Target, archaeal large ribosomal subunit protein uL6: MSNKAVYEKRIEIPEDCKVVLEGSKLTVSGPLGTLERSFPEPQTRIEIENNEVVATTFISRKKTRALVGTIIAHLRNMFVGVTHGYTYEMKIVYSHFPITVEQRGQEVLIKNFIGERGVRTARLIGDVKLEITEDDVIISGIDIEHVSQSAANIQLACKIRDKDRRVFMDGIYVIRKRKGESVKSIV

Starting design, a 65-residue minibinder: QDDFPEEVFSEEEREQIRAFFQRLYDEGLVDPESEELLFASFSDVLNDDELEAFFQLYDEFLEEQ

The predicted pose of the binder on its target:
Amino acid sequence: MSNKAVYEKRIEIPEDCKVVLEGSKLTVSGPLGTLERSFPEPQTRIEIENNEVVATTFISRKKTRALVGTIIAHLRNMFVGVTHGYTYEMKIVYSHFPITVEQRGQEVLIKNFIGERGVRTARLIGDVKLEITEDDVIISGIDIEHVSQSAANIQLACKIRDKDRRVFMDGIYVIRKRKGESVKSIV
Amino acid sequence: QDDFPEEVFSEEEREQIRAFFQRLYDEGLVDPESEELLFASFSDVLNDDELEAFFQLYDEFLEEQ
Repeated sequence: MSNKAVYEKRIEIPEDCKVVLEGSKLTVSGPLGTLERSFPEPQTRIEIENNEVVATTFISRKKTRALVGTIIAHLRNMFVGVTHGYTYEMKIVYSHFPITVEQRGQEVLIKNFIGERGVRTARLIGDVKLEITEDDVIISGIDIEHVSQSAANIQLACKIRDKDRRVFMDGIYVIRKRKGESVKSIV
Repeated sequence: QDDFPEEVFSEEEREQIRAFFQRLYDEGLVDPESEELLFASFSDVLNDDELEAFFQLYDEFLEEQ
């Protein structure tokens, strides 16, 4: 029987962030807002100690060590999100039929895609901000999962099923991802 | 001899692909990070043979610059 943790990872809480732990739920707050995430896996434990978040496991297997690493990666993303935010840059691509993109609340309307009379739609996930220009769709927010899923929804709304069409490259594609670099190298 | 496996895209398709690459190049979107995103985007659109040919054209395009 094990009397102590056999594997752990830790991450320092940034000066401008606060972390609250309630059971398996972590709440991370920073200048841009607040994020919550639950880590209910029973083989891992999370504690706040000496201005650090510590993730541990009492069973050292490849899978449980990966879970510990995943918890730390999510925390790092949450810290970046609430301090700097995330931005995905998408490019509008077409050959013959200019694509028009509009936002209607939590829906993105994609008009004249490959000359279609109908409107293709994509749902925005969570609290994200859209900036639409003639050639670009820019998605930003503090929750990387919301930003990335919203961009994926837009890109998938332009899926072409018939390969015989001449406009097979038309669509809206993620070309660049930006995230904060507040933890950039120390030398 | 009636099989030409290396010719995956028509001339018209290759022209469209090169025009797209030219736009990316002109806008400075050909760095390794942008290339990785391009691969991810088109892996859902192109089959394996098409994806290989697509990035063969990408490499050829960049060599010509």

The target site has a nonpolar and aromatic surface (Val93, Phe168, Met169, Tyr173, Ile175) flanked by basic residues such as Lys91, Arg176 and Lys177. Below, residues numbered up to 65 are the binder's, and higher numbers are the target's. All structures and binding outcomes are computed predictions, not measurements. Each step changes the best design so far, and only improvements are carried forward.

## Step 1

Problem: In the computational model, do F20Y, R23H, S41G and F42H tighten or loosen the complex?

Solution: They loosen the modelled complex, leaving no reliable pose. Originally, Phe20 and Phe42 share target Met169, Arg23 hydrogen-bonds to Ile92's backbone, and Ser41 to Gln155. More polar rings may suit this surface poorly, though no change is isolated.

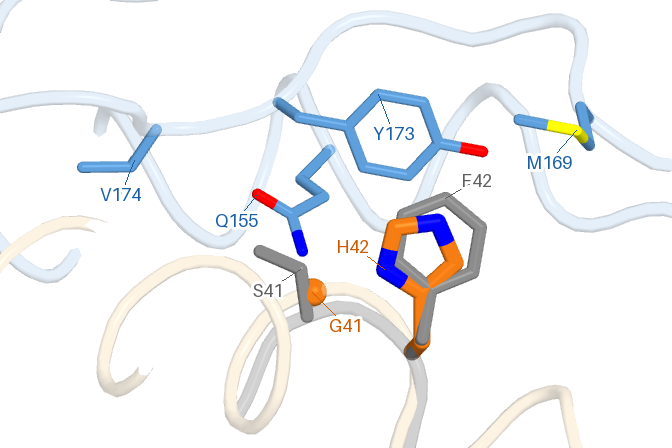
S41G and F42H overlaid on the earlier pose near target Gln155, Met169 and Tyr173, with old side chains gray, new ones orange and target residues blue. In every panel, a dashed line is a polar contact in that particular model; the text counts only contacts that most of the models share.

## Step 2

Problem: Is predicted binding lost with L29E?

Solution: Yes, it declines, and the binder's placement becomes uncertain. Loop residue Leu29 rests against target Ile175, where a carboxylate is probably costly to bury.

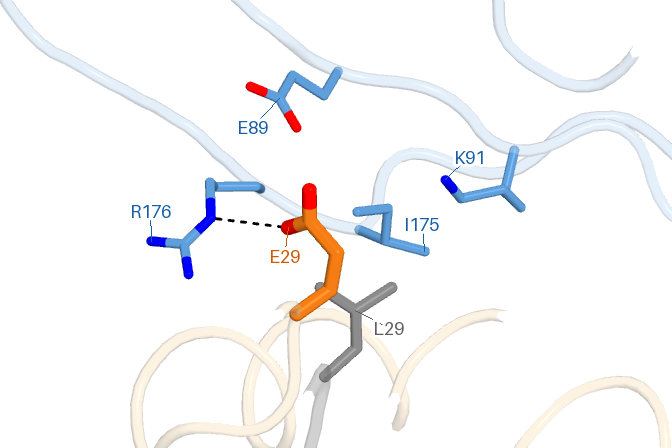
L29E near target Glu89, Lys91 and Ile175.

## Step 3

Problem: Were the binder to carry E13V, R23N, F42I and E50Q, how would it fare?

Solution: Likely worse than the best design so far, with no dependable pose. The changes jointly endanger Glu13's contact with target Phe168, Arg23's hydrogen bond, Phe42's packing and Glu50's salt bridge to Lys163.

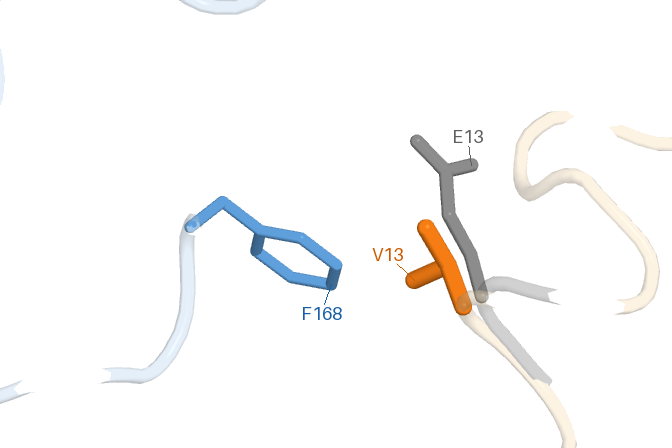
E13V overlaid on the earlier pose beside target Phe168.

## Step 4

Problem: Is L37T predicted to be affinity-enhancing, affinity-reducing or affinity-neutral?

Solution: Strongly affinity-enhancing in the model, and it is kept. In helix 2, leucine touches target Ile175, Arg176 and Lys177; threonine trades Arg176 for Val174. Its compact, branched shape may fit this strand better. Binder Glu50 also gains a salt bridge to Arg165.

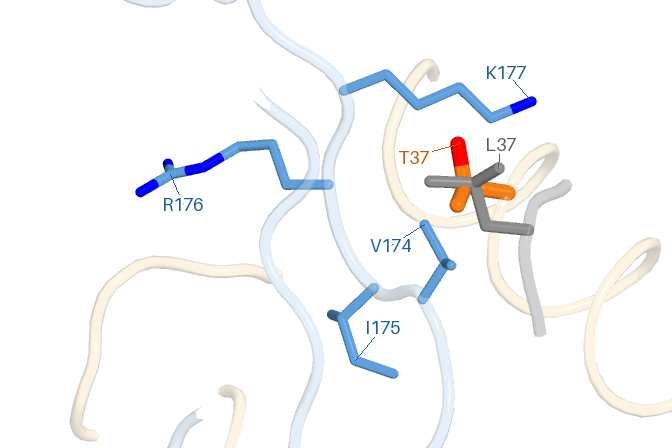
L37T beside target Val174, Ile175, Arg176 and Lys177.

## Step 5

Problem: Does P32R tighten or loosen the modelled complex?

Solution: Neither; it is about the same, and proline stays. Neither side chain at this loop position touches the target consistently.

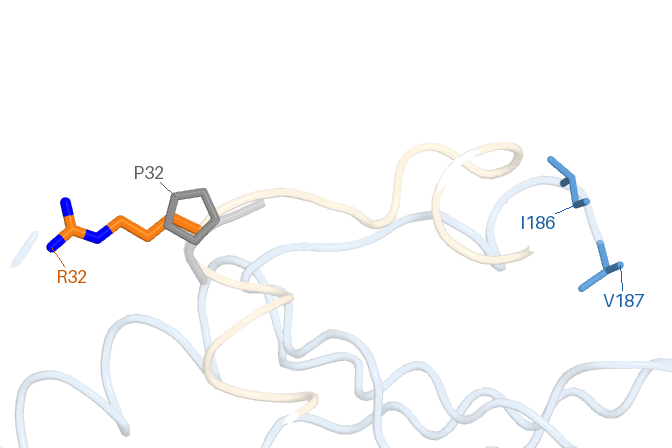
P32R with target Ile186 and Val187.

## Step 6

Problem: Is computed binding lost with Q16F and D44Q?

Solution: No, it improves, and both are kept. In helix 1, Gln16's hydrogen bond to the target's Arg166 backbone gives way to Phe16 packing against Val93, Tyr94, Ser95 and Met169. Position 44 only grazes the target before and after. Burying the ring is a plausible cause, though untested alone.

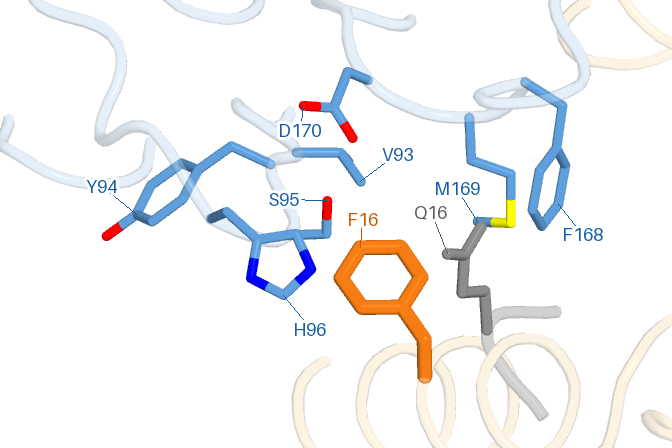
Q16F beside target Val93, Tyr94, Ser95 and Met169.

## Step 7

Problem: How would a binder carrying F16I, L24M, T37E and V45W fare?

Solution: Likely far worse, and no convincing pose emerges. All four original residues touch the target, including Leu24 at Lys91 and Ile175, and Val45 at Tyr173. Losing a ring, adding charge and adding bulk could each contribute.

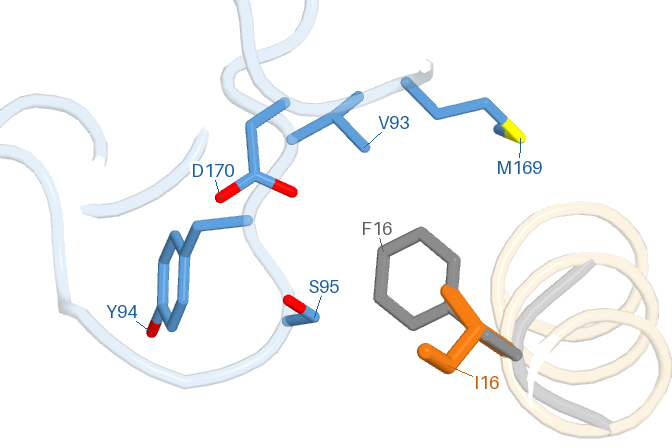
F16I overlaid on the earlier pose near target Val93, Tyr94 and Met169.

## Step 8

Problem: What is the predicted affinity category of F9W with T37S?

Solution: Affinity-reducing, as modelled. Loop residue Phe9 touches target Phe168, whereas tryptophan makes no lasting contact. Ser37, lacking threonine's methyl group, retains Ile175 but loses Val174 and Lys177. Either loss could matter.

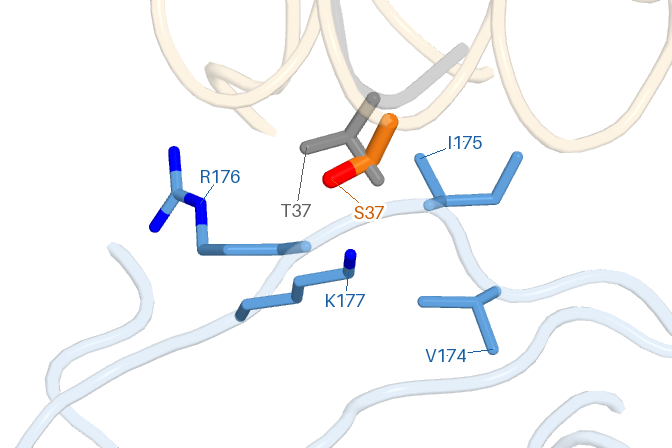
T37S beside target Val174, Ile175 and Lys177.

## Step 9

Problem: In the model, does E13Q tighten or loosen the complex?

Solution: It loosens the predicted complex. Both side chains reach from helix 1 to target Phe168, so the local contact offers no explanation. Elsewhere, binder Phe20 loses Met169, which may contribute.

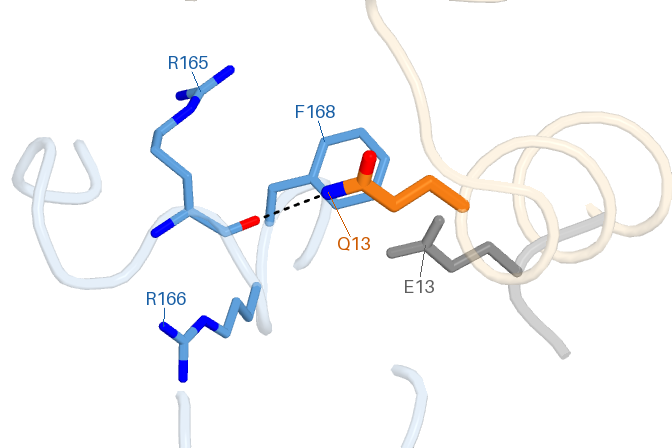
E13Q near target Arg165, Arg166 and Phe168.

## Step 10

Problem: Is predicted binding lost with E13R, S34D, V45S and D59R?

Solution: No, it's gained, and all four are kept. In helix 2, Ser45 preserves valine's contact with target Tyr173 and adds a hydrogen bond. Arg13 still touches Phe168, while Asp34 and Arg59 make no stable contact. Binder Leu38 and Phe42 gain Ile175 as Leu29 leaves it for Lys91, and Asp31 loses its salt bridge to Arg176. The new hydroxyl may help, but credit cannot be assigned.

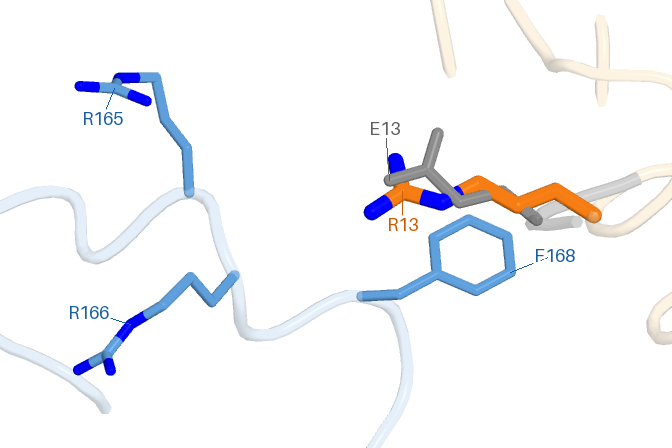
E13R near target Arg165, Arg166 and Phe168.

## Step 11

Problem: Were the binder to carry R23K, how would it fare?

Solution: Likely worse. In helix 1, arginine sits near target Lys91, a like charge, while lysine forms a salt bridge with Asp135. That looks favorable, but Leu29 loses Lys91 and Phe42 loses Ile175, which may outweigh it.

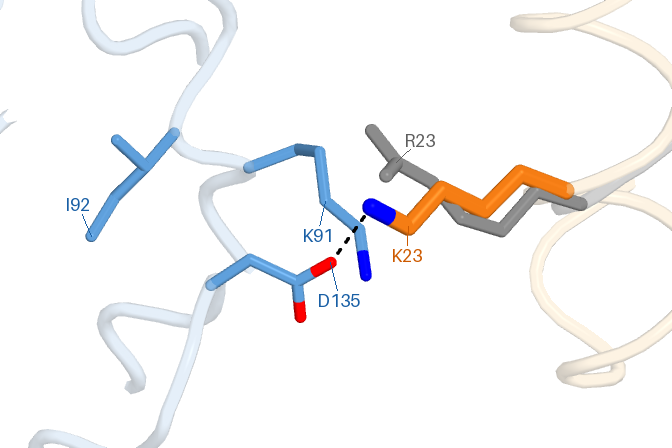
R23K near target Lys91, Ile92 and Asp135.

## Step 12

Problem: How should F20Y, L24A, L29I and L38Q together be categorised?

Solution: As strongly reducing predicted affinity; the binder cannot be placed with confidence. Phe20 covers target Val93 and Met169, and the three leucines cover Glu89, Lys91 and Ile175 between them. Smaller, reshaped or more polar side chains probably disrupt this hydrophobic face.

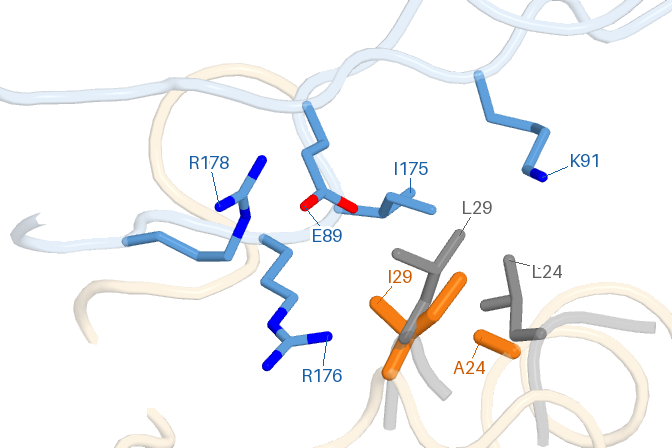
L29I and L24A near target Glu89, Lys91 and Ile175.

## Step 13

Problem: Do L29F and A40E tighten or loosen the computed complex?

Solution: They loosen it in the model. Phe29 touches target Ile175 instead of Glu89 and Lys91, while Leu24 loses Lys91 and Leu38 loses Ile175. The ring may displace its neighbors. New salt bridges, Glu40 to Lys177 and Asp34 to Arg176, do not compensate.

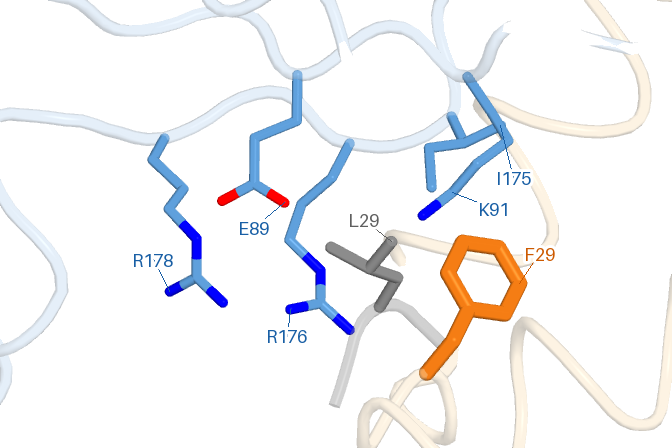
L29F near target Glu89, Lys91 and Ile175.

## Step 14

Problem: Is modelled binding lost with F55M?

Solution: No, it improves, and the change is kept. Neither side chain at this helix 3 position steadily contacts the target, so the effect is presumably indirect. Binder Phe20 gains contact with Lys91, and Asp31 with Arg176, perhaps because flexible methionine lets the helices settle differently.

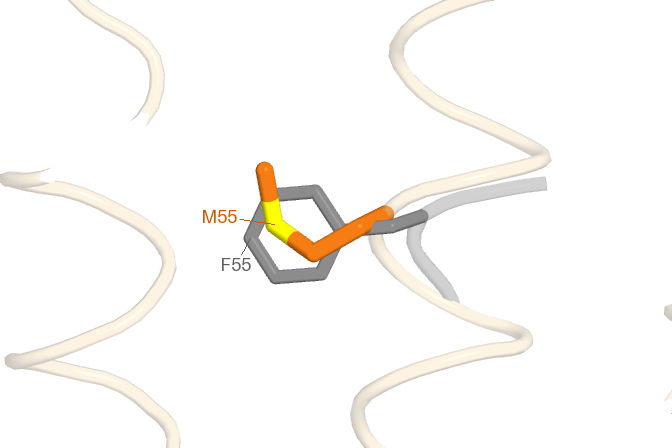
F55M, with no target residue close enough to draw.

## Step 15

Problem: How would the binder fare with S45M?

Solution: Likely worse. Methionine touches target Ile160 and Tyr173 but lacks serine's hydrogen bond. Binder Gln44 also loses Gln155 and Lys159, and Phe42 loses Ile175, suggesting that the longer side chain shifts helix 2.

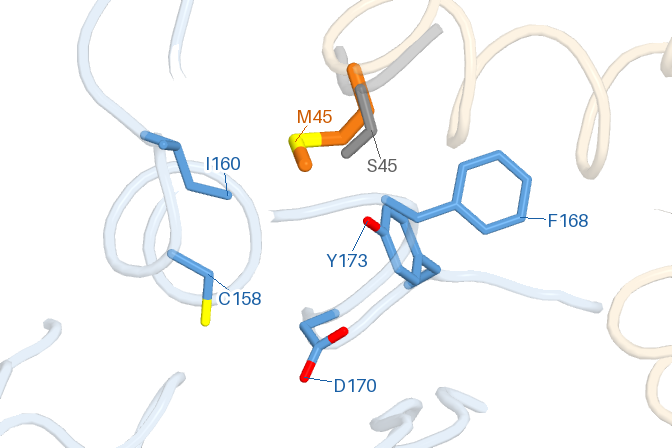
S45M near target Ile160 and Tyr173.

## Step 16

Problem: Are F20P and F42T together expected to enhance, reduce or preserve affinity?

Solution: They sharply reduce predicted affinity, and no trustworthy pose remains. Both phenylalanines lie against target Met169 and Ile175. Removing the rings probably strips away central packing, and proline may also distort helix 1.

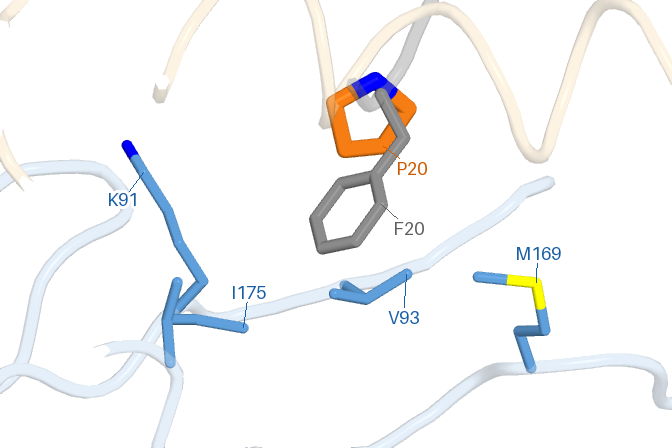
F20P overlaid on the earlier pose near target Lys91, Val93, Met169 and Ile175.

## Step 17

Problem: In the model, do F9Q, L29F, V30A and D31N tighten or loosen the complex?

Solution: They greatly loosen the predicted complex. Gln9 loses target Phe168, and Phe29 again trades Glu89 and Lys91 for Ile175. Target Arg176 loses both Val30's backbone hydrogen bond and Asp31's contact. These loop losses probably add up, though their shares are unknown.

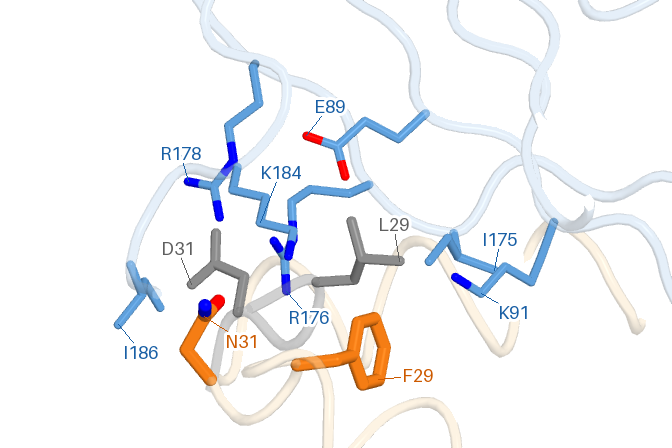
L29F and D31N near target Lys91, Ile175 and Arg176.

## What the target favors

The best design overall comes from step 14: QDDFPEEVFSEERREFIRAFFQRLYDEGLVDPEDEETLFASFSQSLNDDELEAFMQLYREFLEEQ

It carries E13R, Q16F, S34D, L37T, D44Q, V45S, F55M and D59R, and is predicted to bind far better than the start, in a confidently modelled pose.

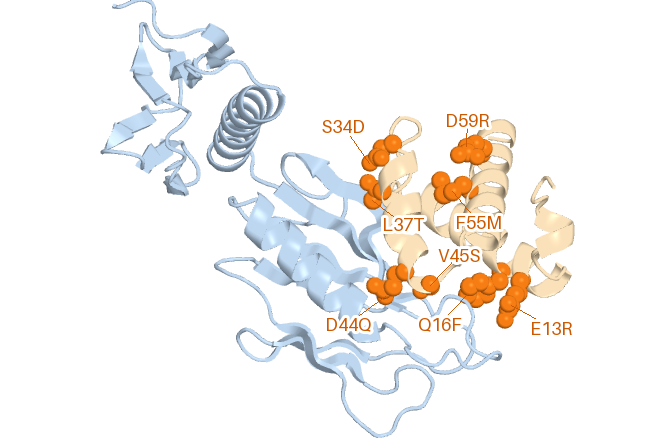
The final complex, with the target pale blue, the binder pale orange and side chains that differ from the start as orange spheres.

The predictions favor a broad hydrophobic face. Binder Phe16, Phe20 and Phe42 gather around target Met169, Phe9 and Ile17 cover Phe168, and leucines 24, 29 and 38 span Lys91 and Ile175. Several of these are changed only in groups and Ile17 never, so their individual importance is inferred.

Along helix 2, the models favor small hydroxyl-bearing residues: Thr37 against the target's strand, Ser41 bonding to Gln155 and Ser45 to Tyr173. They also prefer arginine to lysine at 23 and, away from the interface, methionine to phenylalanine at 55.

They argue against shrinking the central hydrophobic residues or making them polar, glutamate or probably phenylalanine at 29, bulk at 45, and trading packing for salt bridges.